Interviewer: The target is an HTH gntR-type domain-containing protein from Actinomycetes: MVERTGRAGYLQIADDLRERIRTGEMAPGSPLPSTARLAETYEVSLGVVKMAVGILRTEGLVVGQQGKGVFVREGAAPEPSGTSEDPLTEIRAALREQSRRIERLEATVAELGGRSASAKK

The starting antibody Fv, numbered sequentially along each chain, is: VH: EVQLVQSGAEVKKPGESLKISCKGSGYFFSVYYIGWVRQMPGKGLEWMGDIFPKKSTTTYSEKFKVQVTISADKSISTAYLQWSSLKASDTAMYYCARLGIGDMDPSLKWFYYWGQGTLVTVSS VL: DIVMTQTPLSLSVTPGQPASISCRSSQSLVNSNGNNNLHWYLQKPGQSPQLLIYKASSRFSGVPDRFSGSGSGTDFTLKISRVEAEDVGVYYCSQHLDGRATFGQGTKVEIK

Backbone model:
């Protein structure tokens, strides 16, 4: 189920899958659940799941194996020991935070637009 | 960041009802099991049961299945532990915890985020 | 229910020395995928439990590498290579095989 946070659903799912890799629920080298299974779990379309998994692939956390599906990359699991020195990780965190801020603003604008439309009637 | 915040301490008399809560934040609440663990004063940890909020599926320890009700309200990201009639022997600390599921196998779980605990005191 | 038996129940350790805690289960904890469903927790005085080791040997995020878990099937060990003052508390092993959890009795670790 996608939470009502104003964030795009695929970003929330990517965050959740990333956490499951970090905590060891999805071990290095293991397969991800099928796209259909993930879509059922999160109650979203197959396309939304594919976008979320695509983010994880871009981040190097998962790899596709043709004909076999998507797998957690064998080196995915080092726990951060506090501050990461990986600048891509820091940039991704900043982008996620900015996306959260944009989503909140978009939700606020939609609410103001709805109030304006309601007031006219 | 993941947080589990439990309701405050309770002082009750035998025969009274009680419902304590565990509010999760910073994650997809409905797709993670929440477990309840009892710790009697000076004693070890006892698993009471857990719930998968998306489906309201509960599993209880045989010891506790007739003594408590576990439920969840996913619209407010909250799990509950409830007694219809408290006994003095229910005096304990009660923890909620979010469970990890290994290898997509719901029968392989561990407790990795814990609430701060709710102390329940039942005395006449 | 699967019975979890810890030994010793109490352990007094000189700072900087190793400590070892044994956990034995009444039946195999290996699941259908070959993973050992055995986990270790520490409850420091006045605190909630915290996860140390999951699936017998995997350290949880933020757990120092002086903690290590080993074992398979029914016999498991938690080792602390050099005990520090912050390691005092009660250590529990647990299993959650097939949807039902049980804990060991706990091992209280103190500094001499």
């Amino acid at each position: 189920m996608v939470e009502r946070t104003g964030r795009a659903g695929y970003l929330q799912i990517a965050d959740d899958l990333r956490e499951r890799i970090r905590t060891g629920e999805m071990a290095p080298g293991s397969p991800l659940p099928s796209t259909a299974r993930l879509a059922e779990t999160y109650e979203v379309s197959l396309g939304v799941v594919k976008m979320a998994v695509g983010i994880l692939r871009t981040e190097g956390l998962v790899v596709g194996q043709q004909g076999k599906g998507v797998f957690v990359r064998e080196g995915a699991a080092p726990e951060p020991s506090g501050t990461s020195e990986d600048p891509l990780t820091e940039i991704r965190a900043a982008l996620r935070e900015q996306s959260r801020r944009i989503e909140r603003l978009e939700a606020t604008v939609a609410e103001l637009g709805g109030r304006s439309a309601s007031a006219k009637k | 960041e993941v947080q589990l915040v439990q309701s405050g301490a309770e002082v009750k008399k035998p025969g009274e009802s009680l419902k304590i809560s565990c509010k999760g934040s910073g994650y997809f609440f409905s797709v993670y099991y929440i477990g309840w663990v009892r710790q009697m004063p000076g004693k070890g940890l006892e698993w009471m049961g857990d719930i998968f909020p998306k489906k309201s599926t509960t599993t209880y320890s045989e010891k506790f299945k007739v003594q408590v009700t576990i439920s969840a309200d996913k619209s407010i990201s909250t799990a509950y532990l409830q007694w219809s009639s408290l006994k003095a022997s229910d005096t304990a600390m009660y923890y909620c915890a979010r469970l990890g599921i290994g290898d997509m196998d719901p029968s392989l779980k561990w407790f990795y985020y814990w609430g701060q605990g709710t102390l329940v005191t039942v005395s006449s | 229910d699967i019975v979890m038996t810890q030994t010793p129940l109490s352990l007094s350790v000189t700072p900087g020395q190793p400590a070892s805690i044994s956990c034995r289960s009444s039946q195999s904890l290996v699941n259908s995928n070959g993973n050992n469903n055995l986990h270790w927790y520490l409850q420091k005085p006045g605190q909630s439990p915290q996860l140390l080791i999951y699936k017998a040997s995997s350290r949880f995020s933020g757990v120092p590498d002086r903690f290590s878990g080993s074992g398979s099937g029914t016999d498991f060990t938690l080792k602390i290579s050099r005990v520090e003052a912050e390691d005092v508390g009660v250590y529990y092993c647990s299993q959650h095989l097939d949807g039902r959890a049980t804990f060991g009795q706990g091992t209280k670790v103190e500094i001499k």

Designer: All structures and binding effects here come from computation, not measurement.

Interviewer: What happens with VH V31K/Y113H plus VL K55Y?

Designer: Predicted affinity falls sharply. In the parent, VH Val31 in CDR-H1 rests against target Thr41, VH Tyr113 in CDR-H3 hydrogen-bonds to target Glu19, and VL Lys55 in CDR-L2 has no stable partner. The mutant cannot be placed reliably, and no single mutation can be blamed.

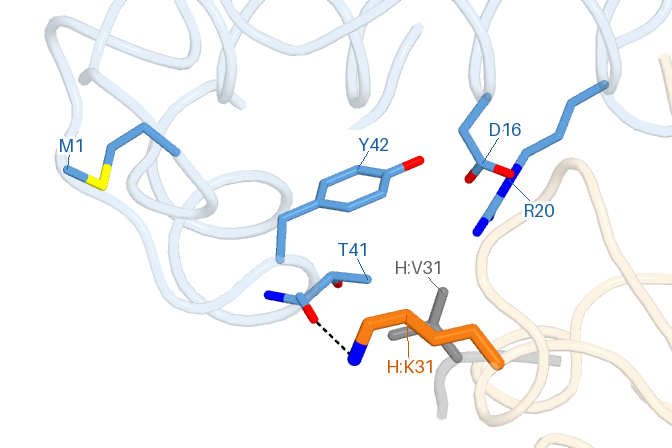
VH V31K near target Arg20, Thr41 and Tyr42, with the old side chain gray, the new one orange and target residues blue. Only one of the repeated predictions is pictured each time, with dashes for its possible hydrogen bonds; the description keeps to bonds found in a majority of the models.

Interviewer: And VH F28H/Y32E?

Designer: This pair is predicted to impair binding severely. In CDR-H1, VH Phe28 covers a target patch including Val2, Ile13 and Tyr42, while VH Tyr32 lies against target Asp16 and Arg20, hydrogen-bonding to the aspartate. No dependable pose emerges, but a more polar ring on that patch and an acid beside an acid could both be costly.

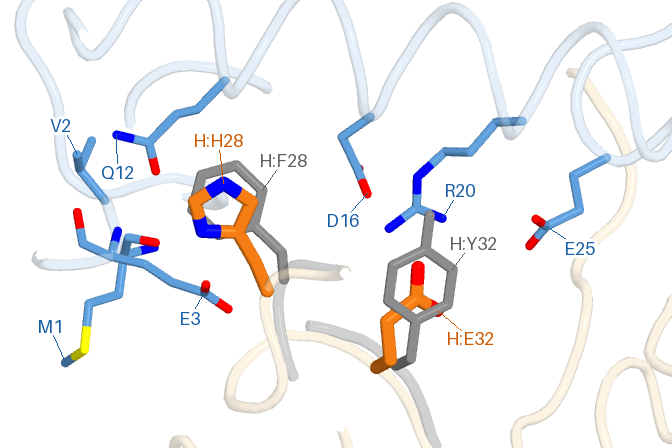
VH F28H/Y32E with target Val2, Gln12, Asp16 and Arg20.

Interviewer: What does VH Y112Q do?

Designer: Predicted affinity decreases steeply. This CDR-H3 tyrosine leans on target Glu25. Losing the ring may remove useful packing, though the mutant's placement is too uncertain to tell.

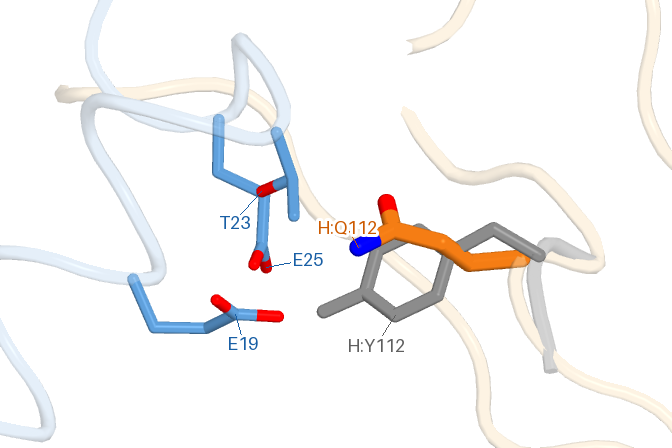
VH Y112Q with target Glu19, Thr23 and Glu25.

Interviewer: How about VH Y32D?

Designer: It is predicted to be deleterious, though less so than the previous mutants. The aspartate forms a salt bridge with target Arg20, but gives up the ring's packing and the hydrogen bond to target Asp16. It also sits near the like charge of target Glu25, so the bridge probably repays only part of the loss.

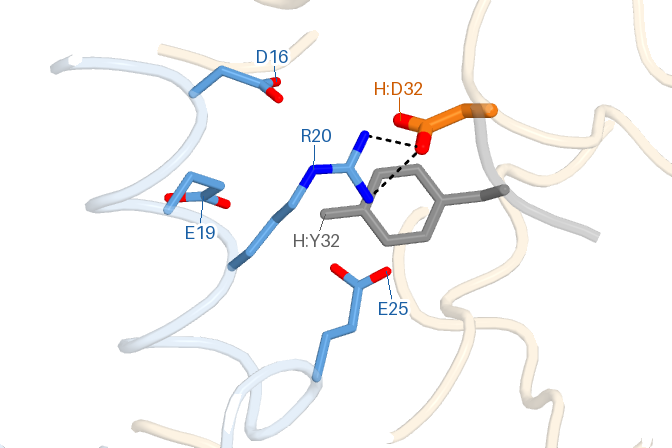
VH Y32D with target Asp16, Arg20 and Glu25.

Interviewer: And VH Y32D together with VL Y54D?

Designer: Predicted affinity falls far below the parent's. VL Tyr54, a framework residue, hydrogen-bonds to the backbone of target Thr23. The mutant has no trustworthy pose; plausibly, two short acids are poor substitutes for tyrosines on a surface already bearing several carboxylates.

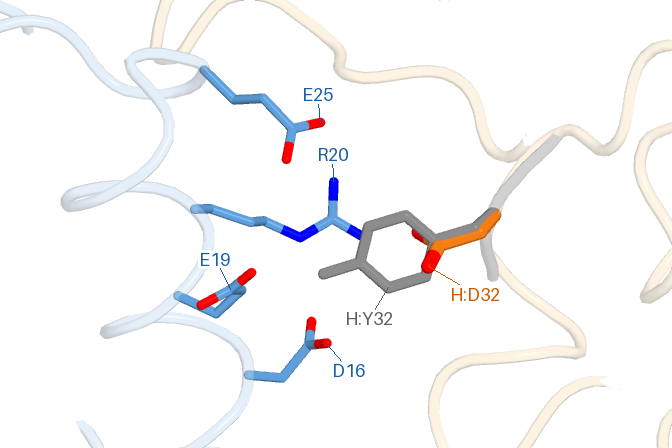
VH Y32D beside target Asp16, Glu19, Arg20 and Glu25.

Interviewer: What about VH G100D/G102H, in CDR-H3?

Designer: The pair is predicted to be strongly deleterious. VH Gly100 grazes target Glu25, and VH Gly102 makes no consistent contact. Charge repulsion or an altered loop shape could be responsible, but without a reliable structure the contacts cannot settle it.

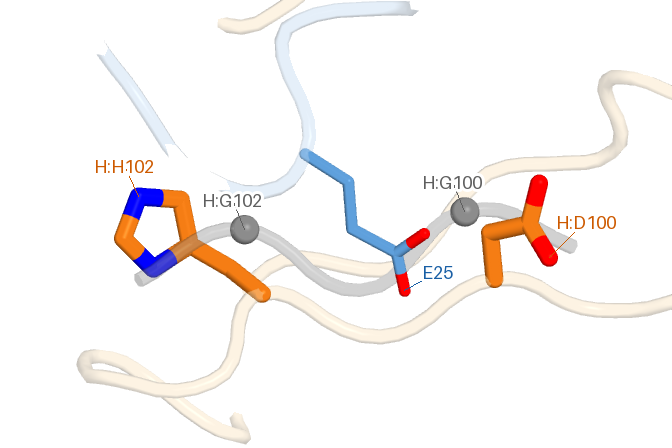
VH G100D/G102H with target Glu25.

Interviewer: What comes of VH G102I/Y112Q plus VL S61W?

Designer: Predicted affinity rises, and this mutant becomes the parent. In CDR-L2, VL Trp61 trades serine's hydrogen bond to target Arg22 for packing against target Arg22 and Pro78. VH Gln112 hydrogen-bonds to target Glu25 and touches target Thr23, while VH Ile102 only brushes the surface. VH Met104 also moves from target Pro33 to target Arg20 and Met26. Since VH Y112Q alone fares badly, its effect seems to depend on its companions, and none can take sole credit.

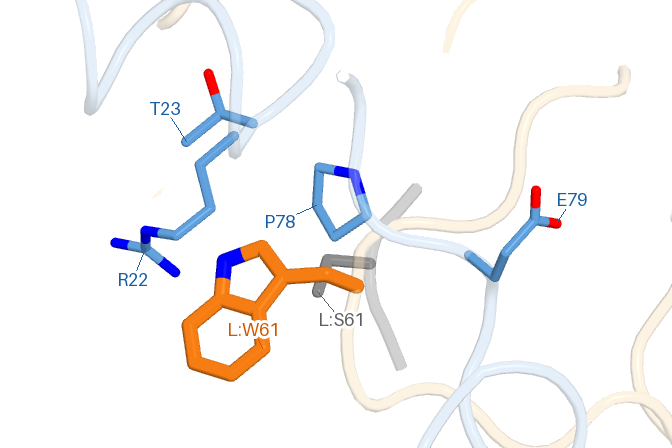
VL S61W with target Arg22, Thr23 and Pro78.

Interviewer: How does VH I101H fare?

Designer: It is predicted to impair binding greatly. This CDR-H3 position keeps its backbone hydrogen bond to target Glu25, but the pose shifts. VH Asp103 gains a salt bridge to target Arg20 while losing its backbone bond to target Glu25, and VH Val31 loses its backbone bond to target Arg20. Isoleucine may help hold the loop in register.

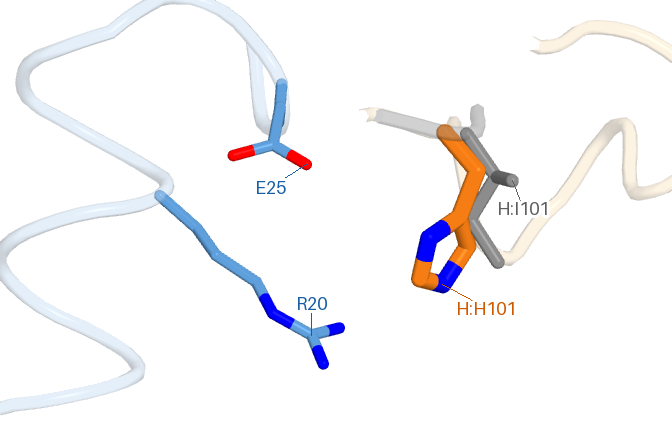
VH I101H with target Arg20 and Glu25.

Interviewer: And VH Y32F?

Designer: Predicted affinity decreases sharply. In this parent, VH Tyr32 hydrogen-bonds to target Asp16 and Arg20 as well as lying against them. Phenylalanine lacks only the hydroxyl, yet yields no convincing pose, which suggests that a ring alone is not enough among these charged residues.

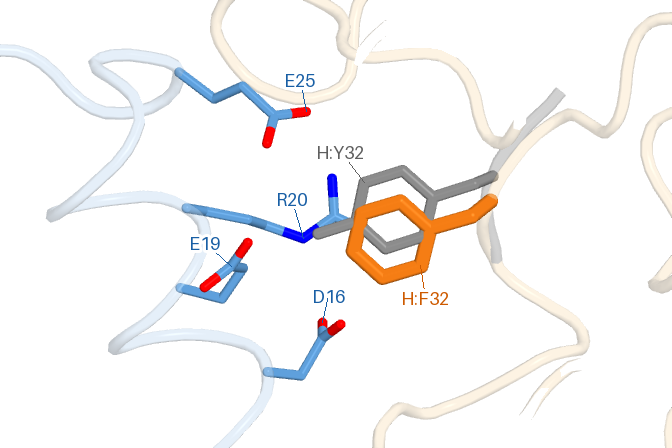
VH Y32F with target Asp16 and Arg20.

Interviewer: What about VH F28I?

Designer: This mutation is predicted to be beneficial and is carried forward. The parent's phenylalanine contacts target Gln12, Asp16 and Tyr42; isoleucine keeps those and adds target Val2 and Ile13. A branched aliphatic side chain apparently fits this partly hydrophobic patch better. Elsewhere, VH Lys54 in CDR-H2 gains a salt bridge with target Glu40.

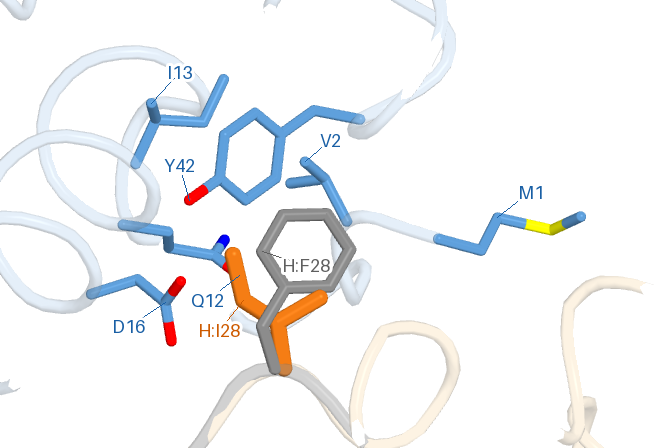
VH F28I with target Val2, Gln12, Ile13, Asp16 and Tyr42.

Interviewer: What happens with VH V31F/Y32Q plus VL W61E?

Designer: Predicted affinity falls a long way. The antibody docks differently, with VH Phe31 on target Gln12, Ile13, Asp16 and Tyr42, the patch that VH Ile28 occupies in the parent. VH Gln32 lacks tyrosine's bonds to target Asp16 and Arg20, and VL Glu61 loses tryptophan's light touch on target Arg22. Their separate effects are unresolved.

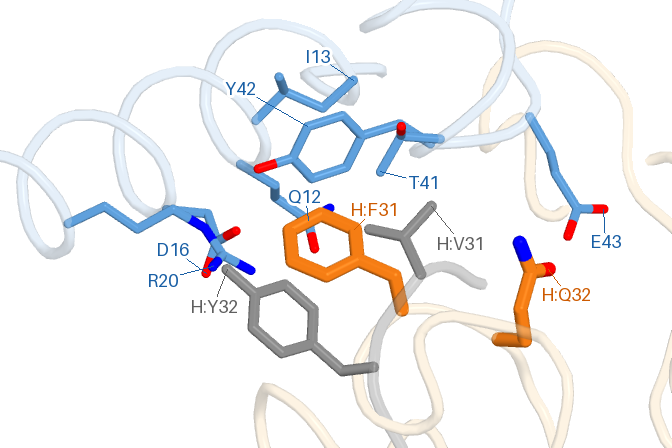
VH V31F/Y32Q with target Ile13, Asp16, Arg20 and Tyr42.

Interviewer: And VH S30F/I102G?

Designer: Predicted affinity increases, making this the new parent. In CDR-H1, VH Phe30 replaces a hydrogen bond to the backbone of target Met1 with packing across target Met1, Val2, Tyr42 and Glu43. VH position 102 returns to glycine and remains marginal. The pose shifts, bringing VH Trp110 and VL Tyr54 onto target Gly24, while VH Tyr32 loses its hydrogen bond to target Arg20. The new aromatic packing is a plausible contributor, but neither mutation is isolated.

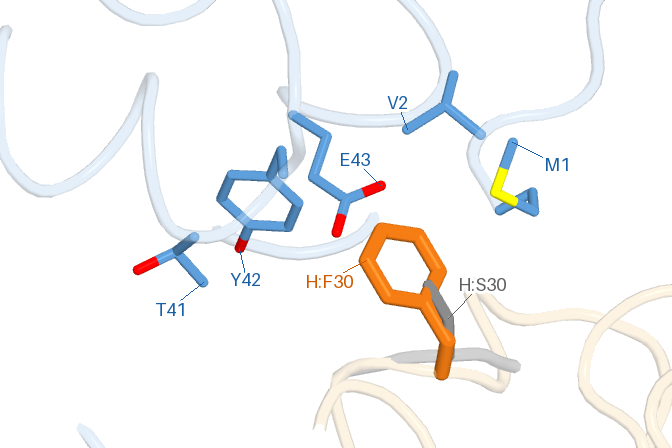
VH S30F with target Met1, Val2, Tyr42 and Glu43.

Interviewer: How about VH I101H with VL W61D?

Designer: The combination is predicted to be highly deleterious. VL Asp61 forms a salt bridge with target Arg22 in place of tryptophan's packing, and VH His101 keeps the backbone bond to target Glu25. However, VH Met104 leaves target Pro33, a contact present again in this parent, and VH Trp110 leaves target Gly24. Given its earlier result, the histidine may explain much of the loss.

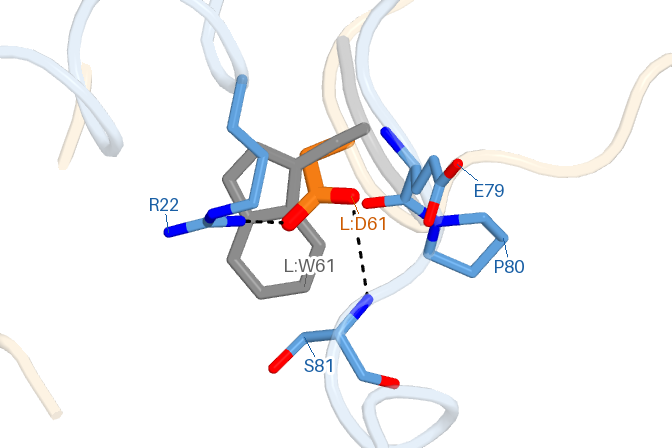
VL W61D with target Arg22, Glu79 and Pro80.

Interviewer: What does VL Y54T/W61Q do?

Designer: It is predicted to be roughly neutral, so the parent stays. VL Thr54 loses tyrosine's contact with target Gly24, while VL Gln61 still lies against target Arg22. New hydrogen bonds, from VH Gln112 to target Thr23 and from VL Lys55 to the backbone of target Gly24, may compensate.

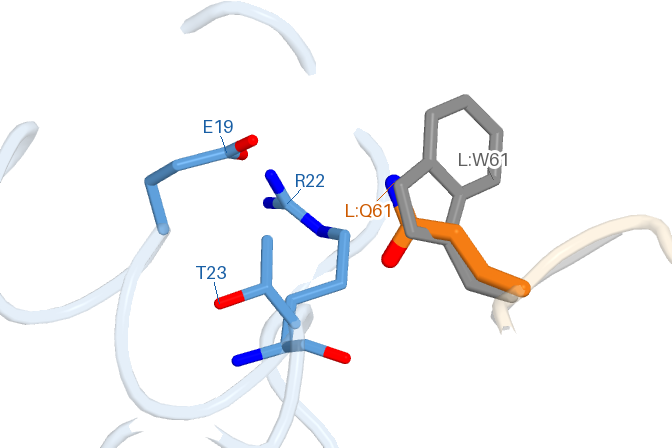
VL W61Q with target Glu19, Arg22 and Thr23.

Interviewer: Which design ranks highest overall?

Designer: The one carrying VH F28I/S30F/Y112Q and VL S61W, with a confidently modelled interface and predicted affinity far above the start: VH: EVQLVQSGAEVKKPGESLKISCKGSGYIFFVYYIGWVRQMPGKGLEWMGDIFPKKSTTTYSEKFKVQVTISADKSISTAYLQWSSLKASDTAMYYCARLGIGDMDPSLKWFQYWGQGTLVTVSS VL: DIVMTQTPLSLSVTPGQPASISCRSSQSLVNSNGNNNLHWYLQKPGQSPQLLIYKASSRFWGVPDRFSGSGSGTDFTLKISRVEAEDVGVYYCSQHLDGRATFGQGTKVEIK

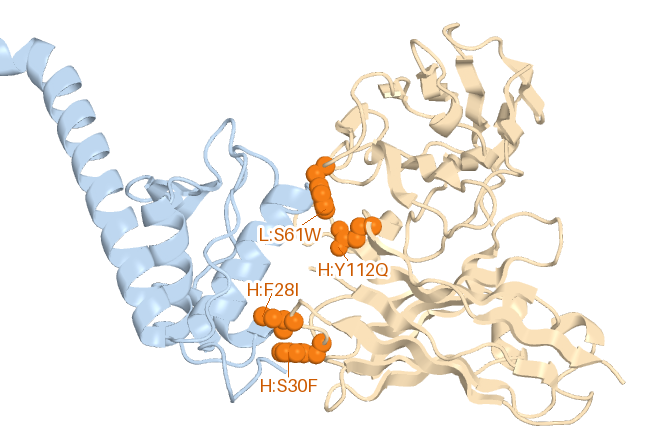
The whole final complex, with the target pale blue, the binder pale orange and side chains that differ from the start as orange spheres.

Interviewer: What does this target want from a binder?

Designer: The predictions favor hydrophobic CDR-H1 packing around target Val2 and Tyr42, with isoleucine at VH 28 and probably an aromatic at VH 30. At VH 32 they favor tyrosine, hydroxyl included, against target Asp16 and Arg20. CDR-H3 holds target Glu25 through the backbones of VH Ile101 and Asp103 and through VH Gln112, a residue favored only in combination. VH Lys54 pairs with target Glu40 and Glu43, and VH Arg98 and Tyr113 with target Glu19, though no mutant isolates their value.

At VL 61, tryptophan or perhaps glutamine can lie along target Arg22. The predictions argue against replacing VH Tyr32 or putting histidine at VH 101. They also discourage new acids at this interface: every mutant adding one loses predicted affinity, even when a salt bridge forms, although most carry other mutations too.